# Reading side-chain changes in a minibinder against 5-formyltetrahydrofolate cyclo-ligase

The target was 5-formyltetrahydrofolate cyclo-ligase from Truepera radiovictrix.

Target sequence: MSSAQREKGRLRRWAKGVRAKLETAALSQRVVQHVLAWPTFGAAQHVLIYLAFGGELELGGLLEAAPHKTFYATRTGSDGALTVHPLGAGGELRRHPYGFLQPPPSAPTPPERIDLAFVPGLAFDPQGHRLGYGKGFYDRLLPQLRPGVAIVGVVPEALVVAQLPAERHDRRVTHLATERGLKPVL

Starting binder sequence: SILEKITYLLNQIAYKLYKKKEKKVKKNGGTKKEIKKLKKFKKFLNEVFKKVVKALQKIEAKKQ

Structure prediction before any mutation:
Amino acid sequence: MSSAQREKGRLRRWAKGVRAKLETAALSQRVVQHVLAWPTFGAAQHVLIYLAFGGELELGGLLEAAPHKTFYATRTGSDGALTVHPLGAGGELRRHPYGFLQPPPSAPTPPERIDLAFVPGLAFDPQGHRLGYGKGFYDRLLPQLRPGVAIVGVVPEALVVAQLPAERHDRRVTHLATERGLKPVL
Amino acid sequence: SILEKITYLLNQIAYKLYKKKEKKVKKNGGTKKEIKKLKKFKKFLNEVFKKVVKALQKIEAKKQ
Repeated sequence: MSSAQREKGRLRRWAKGVRAKLETAALSQRVVQHVLAWPTFGAAQHVLIYLAFGGELELGGLLEAAPHKTFYATRTGSDGALTVHPLGAGGELRRHPYGFLQPPPSAPTPPERIDLAFVPGLAFDPQGHRLGYGKGFYDRLLPQLRPGVAIVGVVPEALVVAQLPAERHDRRVTHLATERGLKPVL
Repeated sequence: SILEKITYLLNQIAYKLYKKKEKKVKKNGGTKKEIKKLKKFKKFLNEVFKKVVKALQKIEAKKQ
């Protein structure tokens, strides 16, 4: 295991500890309010979100406040690939064996349809690097989005670190959304 | 900012208009024709909202 991978492991453990102490519902409400005021969200029609799991900030308030937009979430396939599916048209959410919820099986939506994406992570840095759970799911999905689509890392402010290890993914997020606001990356 | 405040207000207006139309579709029995009207209205709202927001962004950018 490389020193960068050992540091990522330490950071993941630290981030999970910080996250366990946060008031997730309150922070989530603040993030949703910032997003609802964001002109890029106002202009978007096809919005990819994640279904929060494991103390992630919750974006369900967007679905409640903006039903005039079309929302999508991911499904995780047996090979670990993420596919994109509409929310609210296909029935009840289904539980994945790992415990998280996902939309029911349906014909996948081409990722090119997405105008705006919100992605989770354990930590982010101001340059838009993302520390994920180590499975590479979003690392394989994000390159499939059109160039120029805003990709928003959703994270508590406490989990924005100064710099993540040099091993970085091909596509950075373009913005960070925290309870303190929404900003483009540096 | 003023742009952010207007954007938030437009979301509230779009919500109210969409929910009113959705309720009417349900009252009319949710027929295939009525659902098609709702989908067209949804597309219309998003196109108008997008145009208004982009026009305001251009105005704000020129004043700077």

All structures and binding effects described here were inferred by computation, and none was observed experimentally.

## 1. Y15G

Tyr15, in the binder's first helix, lay against the target's Ala65 and Pro67. With glycine there, the modelled interface improved, and this mutant became the parent sequence.

The backbone of Gly15 formed a hydrogen bond to target His68. Binder Asn11 settled against target Leu36 and Phe41, and binder Lys19 hydrogen-bonded to the backbone of target Glu64. Removing the ring probably let the helix approach more closely.

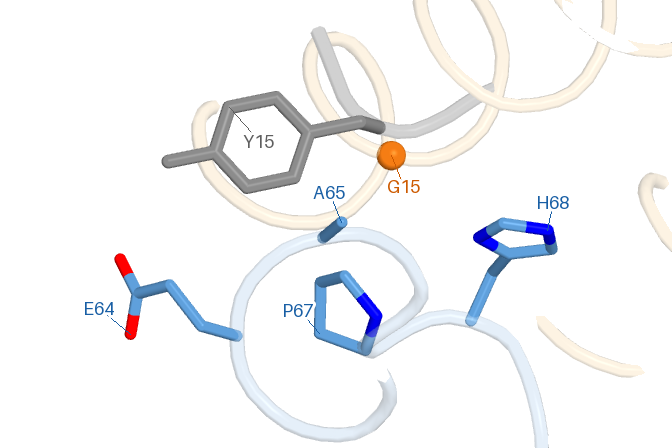
Y15G is shown near target Glu64, Ala65, Pro67 and His68, with the old side chain gray, the new one orange and target residues blue. Dashes in these pictures mark polar contacts in a single prediction; a bond that most other predictions lack is treated as absent in the text.

## 2. L3E + E4D

Near the start of the first helix, Leu3 rested on target Pro39 and Glu4 on target Ala37. Predicted affinity fell sharply.

Glu3 found no stable partner, Asp4 only grazed the target, and binder Thr7 lost Pro39. Carboxylates probably suited this nonpolar patch poorly, although the two changes were not separated.

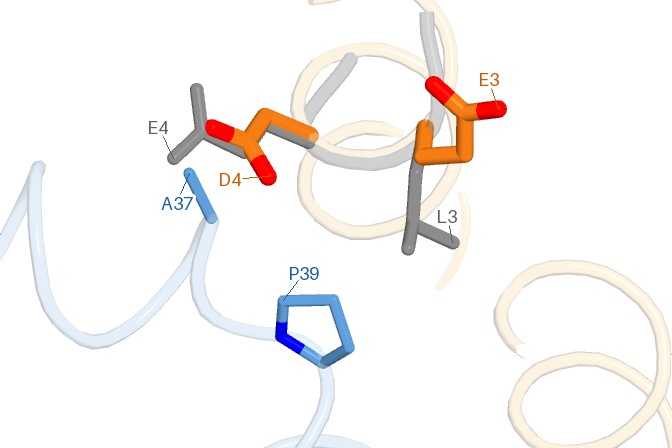
L3E + E4D is shown beside target Ala37 and Pro39.

## 3. N11L + K42Y

Binder Asn11 hydrogen-bonded to target His68 and the backbone of Leu36, and touched Leu36 and Phe41. Lys42, in the second helix, leaned on target His68. The modelled interface deteriorated severely.

No reliable binding arrangement emerged. Leucine cannot make asparagine's side-chain hydrogen bonds, and tyrosine may have crowded the target's His68 loop, but either change could have been responsible.

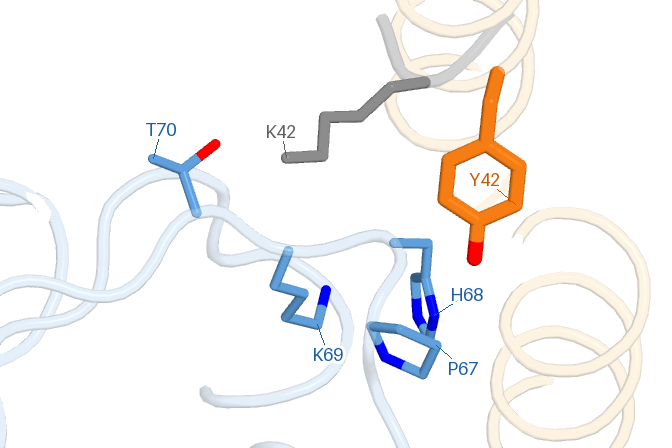
K42Y is shown near target Pro67, His68, Lys69 and Thr70, with the mutant overlaid on the parent's pose.

## 4. K42H

Binder Lys42, which lay against target His68, was changed alone. The result was a large fall in predicted affinity.

His42 touched target His68 and Lys69 and hydrogen-bonded to the His68 backbone, while binder Glu47 bonded to target Gln45. However, binder Asn46 lost its bond to target Lys69, and Thr7 left target Pro39. These mixed effects did not readily explain so large a fall.

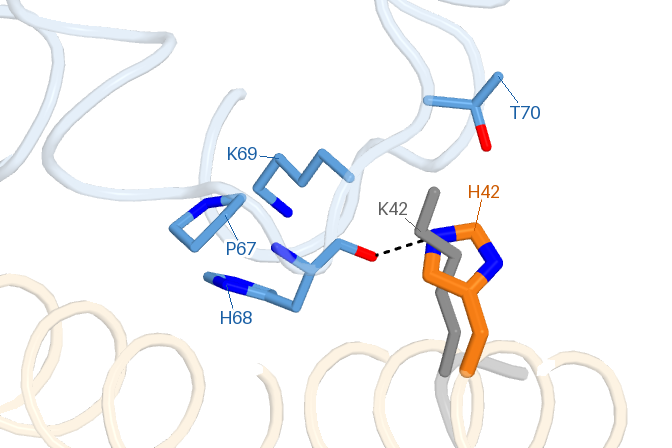
K42H is shown with target Pro67, His68, Lys69 and Thr70.

## 5. K43T + N46Y

In the second helix, Lys43 brushed target Gln45. Asn46 rested on that glutamine and hydrogen-bonded to target Lys69 and the His68 backbone. The modelled interface deteriorated.

Tyr46 lay on target Ala44 and Gln45 without those bonds, Thr43 made no lasting contact, and binder Lys50 left target Ala43. The missing bonds were a plausible cause, though Thr43 may have contributed.

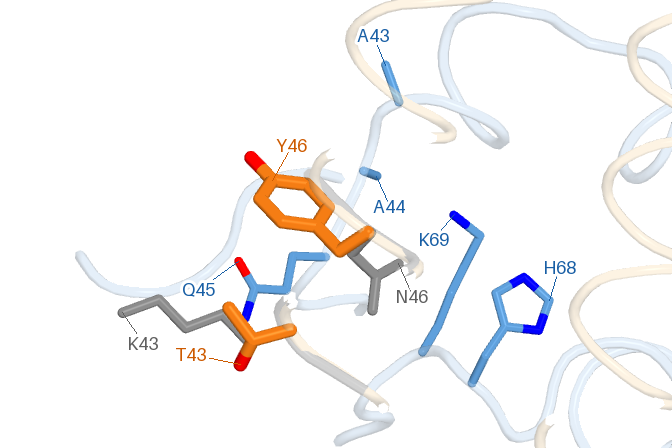
K43T + N46Y is shown among target Ala43, Ala44, Gln45, His68 and Lys69.

## 6. A14S + N46F

Both binder residues met target His68, Ala14 through nonpolar contact and Asn46 through a hydrogen bond to its backbone. Predicted affinity dropped steeply.

Ser14 still touched His68, and Phe46 spread across target Ala43, Ala44, Gln45 and His68. The hydrogen bonds from position 46 disappeared, as did those from binder Asn11 and Gly15 to His68. Broader contact apparently could not replace this polar network.

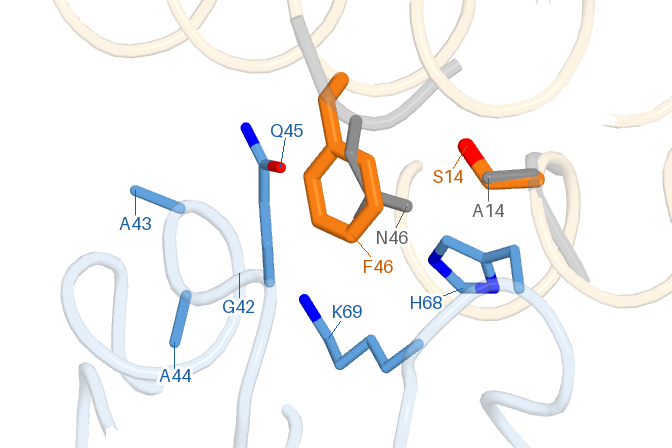
A14S + N46F is shown with target Gly42, Ala43, Ala44, Gln45, His68 and Lys69.

## 7. Y8F + E47N

Tyr8, in the first helix, covered target Leu36 and Ala37, while Glu47, in the second, only skimmed target Gln45. Predicted affinity stayed about level, and the parent sequence was retained.

Phe8 kept the ring's contacts and added target Gln33, while Asn47 had no steady partner and binder Thr7 lost target Pro39. Neither the hydroxyl nor the acid seemed important.

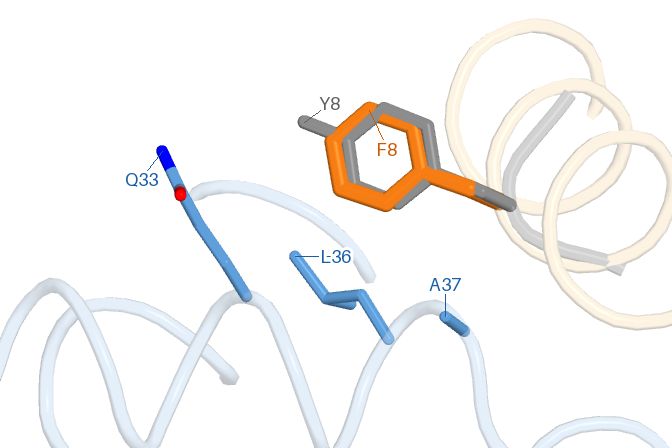
Y8F is shown against target Gln33, Leu36 and Ala37.

## 8. G15Y + Q57T

Binder Gly15 hydrogen-bonded through its backbone to target His68, and Gln57, late in the second helix, lightly touched target Pro39. In this mutant, predicted affinity fell.

Tyr15 returned to target Ala65 and Pro67, and the contacts gained in the first mutant vanished. Thr57 remained marginal. This reversal supported the inference that a ring at position 15 held the helix away.

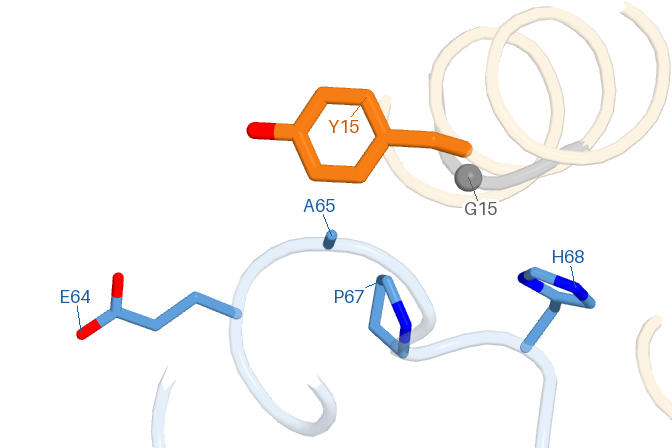
G15Y is shown beside target Glu64, Ala65, Pro67 and His68.

## 9. A14K

Ala14 presented a methyl group from the first helix to target His68. With lysine in its place, the modelled interface deteriorated greatly.

The binder could not be placed with confidence. A long, charged side chain may have been costly to bury beside the histidine.

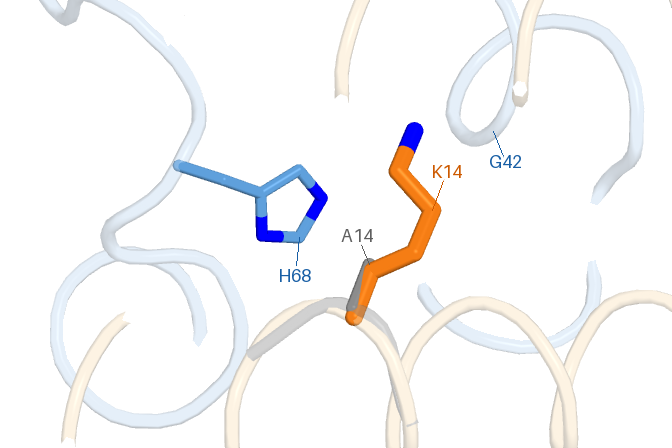
A14K is shown near target Gly42 and His68.

## 10. F49D

Phe49, in the second helix, lay over target Gly42. Aspartate brought a steep fall in predicted affinity.

Asp49 held no consistent contact. Binder Gly15 and Asn46 lost their bonds to target His68 and Lys69, respectively, and Thr7 left target Pro39. Glycine offers no side chain to compensate a charge, so the carboxylate probably unsettled the fit.

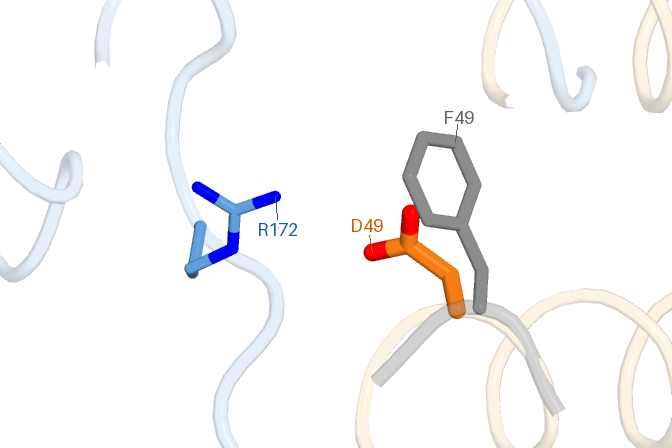
F49D is shown with target Arg172, with the parent binder overlaid on the mutant's pose.

## 11. N46H

Binder Asn46 linked the second helix to target Gln45, Lys69 and the His68 backbone. The modelled interface deteriorated markedly with histidine there.

His46 hydrogen-bonded to Gln45 but no longer to His68 or Lys69, and binder Gly15 also lost its bond to His68. Polarity alone seemed insufficient, suggesting that asparagine's size and geometry mattered.

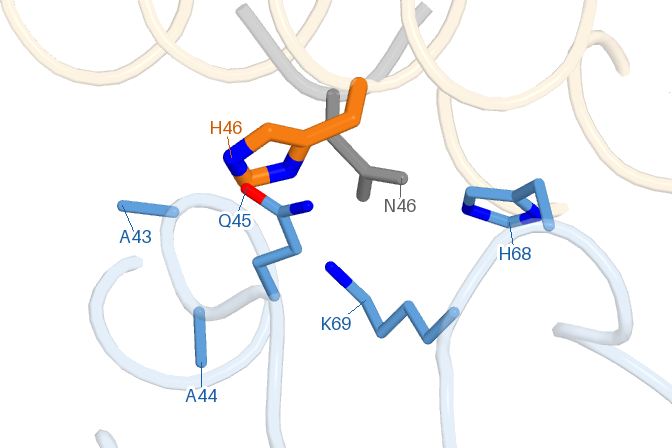
N46H is shown among target Ala43, Ala44, Gln45, His68 and Lys69.

## 12. Y18L + Q57K

Tyr18, in the first helix, covered target Pro67 and His68, whereas binder Gln57 just reached target Pro39. Predicted affinity fell a long way.

No dependable complex was modelled. Aromatic rings often pair well with proline and histidine, making the loss of Tyr18 the likelier cause, although Lys57 could not be excluded.

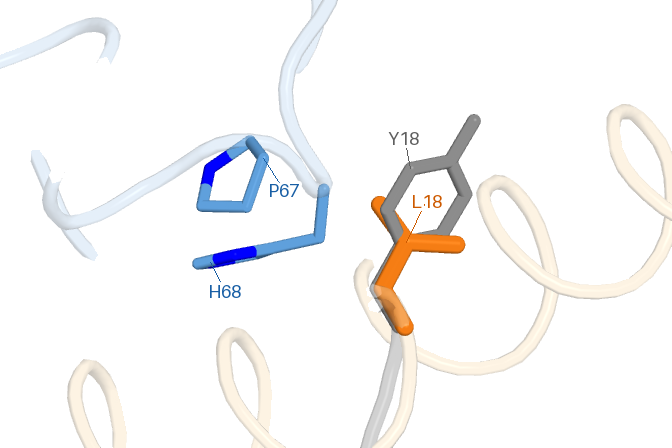
Y18L is shown beside target Pro67 and His68.

## 13. T7Y + N11T

Binder Thr7 touched target Ala37 and Pro39. One turn along, Asn11 hydrogen-bonded to target His68 and the Leu36 backbone. Predicted affinity was essentially unchanged, so the parent sequence stayed.

Tyr7 contacted the same pair, binder Leu3 lost Pro39, and Thr11 made only faint contacts. The larger ring may have offset the lost bonds, or those bonds may have been dispensable.

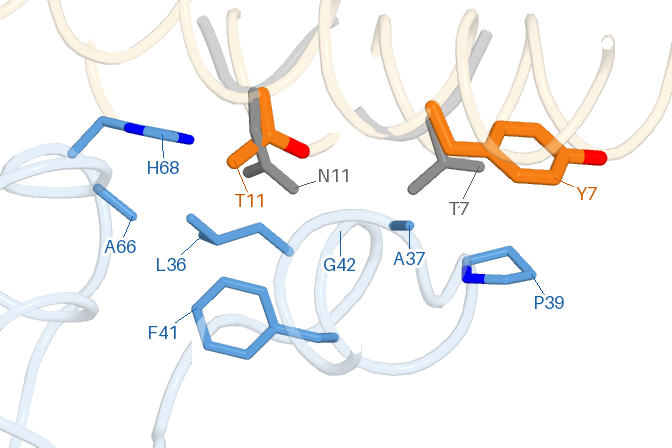
T7Y + N11T is shown with target Leu36, Ala37, Pro39, Phe41, Gly42, Ala66 and His68.

## 14. N46F

Binder Asn46, with its bonds to target Lys69 and the His68 backbone, was now changed to phenylalanine alone. A large deterioration of the modelled interface followed.

Phe46 rested on target Ala44 and Gln45 without hydrogen bonds, and binder Gly15 lost its bond to His68. This change was therefore damaging even without A14S. Every ring tried here removed the bond from position 46 to the His68 backbone, a likely shared cause.

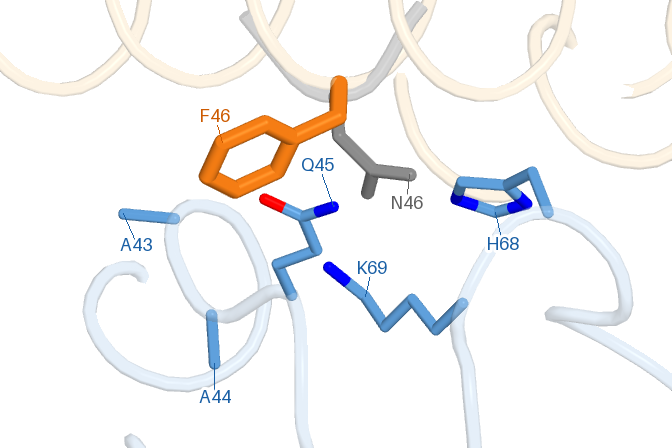
N46F is shown near target Ala43, Ala44, Gln45, His68 and Lys69.

## 15. A14L + F49A

Ala14 in the first helix touched target His68, and Phe49 in the second covered target Gly42. Predicted affinity rose, and this mutant became the parent sequence.

Leu14 lay against His68, Ala49 only grazed Gly42, and binder Val53 gained target Gly42 and Ala43. The gain came despite lost bonds from binder Asn11 to target His68 and from Asn46 to target Lys69. Leucine may have supplied nonpolar bulk while alanine let the second helix settle closer, but neither change was tested alone.

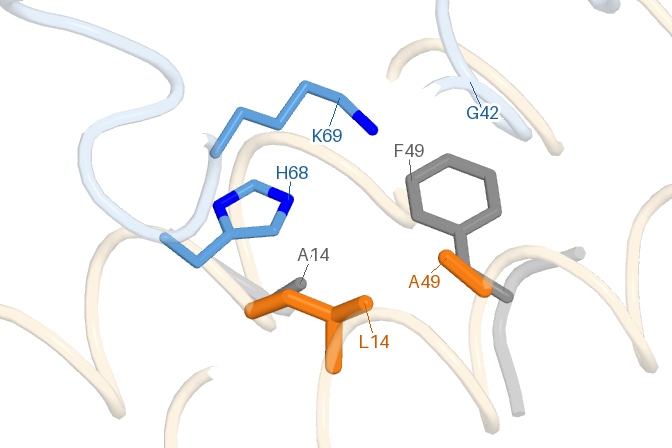
A14L + F49A is shown with target Gly42, His68 and Lys69.

## 16. L3M + Y18R

At opposite ends of the first helix's binding face, Leu3 touched target Pro39 and Tyr18 covered target Pro67 and His68. The modelled interface deteriorated drastically.

The prediction gave no trustworthy placement. Methionine is a mild substitute for leucine, so suspicion again fell on losing the ring at position 18, though the pairing left this unproven.

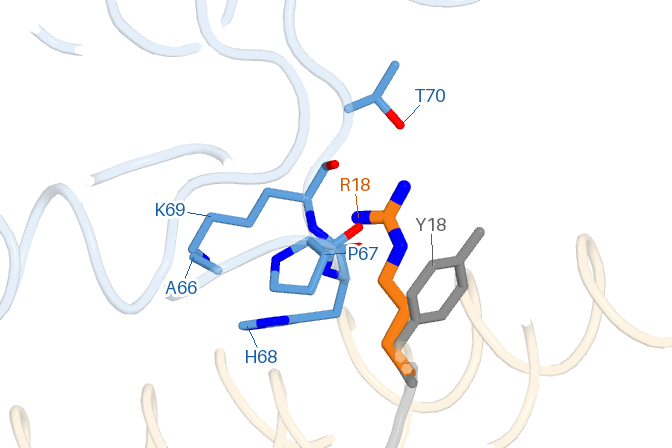
Y18R is shown near target Ala66, Pro67, His68, Lys69 and Thr70, with the mutant overlaid on the parent's pose.

## 17. Y8F

Binder Tyr8 still lay on target Leu36 and Ala37. Removing its hydroxyl left predicted affinity about the same, and the change was not kept.

Phe8 preserved those contacts and also reached target Gln33, suggesting that the ring supplied what this site needed.

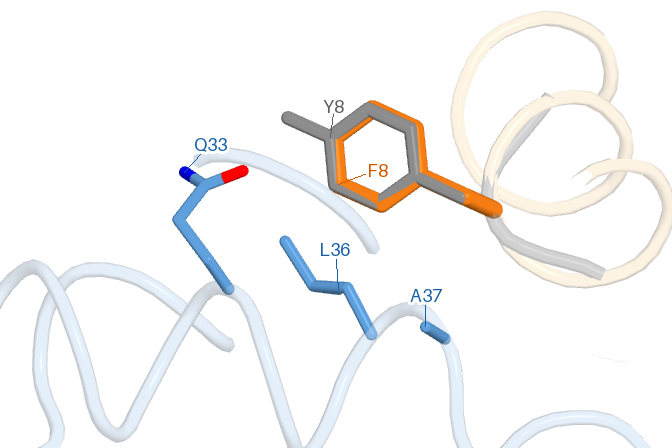
Y8F is shown beside target Gln33, Leu36 and Ala37.

## The resulting design and the target's preferences

The best design carried A14L + Y15G + F49A. Its interface was modelled with confidence, and its predicted affinity was far above that of the starting binder.

Final binder sequence: SILEKITYLLNQILGKLYKKKEKKVKKNGGTKKEIKKLKKFKKFLNEVAKKVVKALQKIEAKKQ

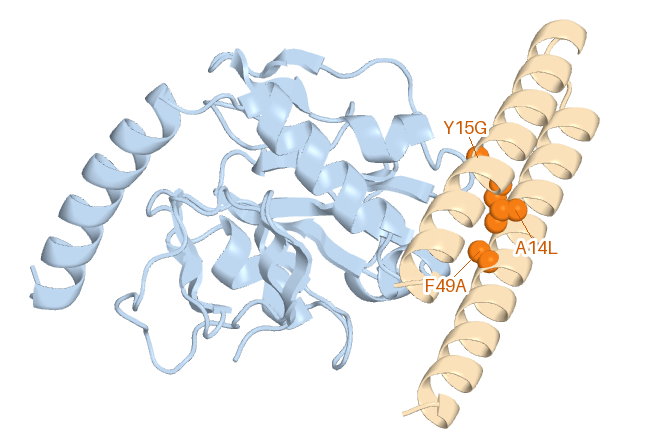
The whole final complex is shown with the target pale blue, the binder pale orange and side chains that differ from the start as orange spheres.

The predictions favored a binder that fitted closely around the target's Pro67 and His68 loop, which binder Leu14, Gly15, Tyr18, Lys19, Lys42, Leu45 and Asn46 all contacted. They favored glycine over tyrosine at position 15, asparagine at 46 for its bond to the His68 backbone, and lysine at 42. Tyrosine at 18 also appeared important, although it was only replaced alongside other changes.

On the target's stretch from Leu36 to Ala43, the predictions favored mostly uncharged contacts: Leu3 and Val53 at target Pro39, and either tyrosine or phenylalanine at position 8. Binder Asn11 bonded to the target's Leu36 backbone, though threonine was tolerated together with Tyr7. Nonpolar Leu14 and small Ala49 were favored as a pair.

The predictions argued against lysine at binder position 14, aspartate at 49, rings at 42 or 46 and, less certainly, an acid at 3. They favored close fit and a preserved hydrogen bond to the target's His68 backbone over simply adding contacts.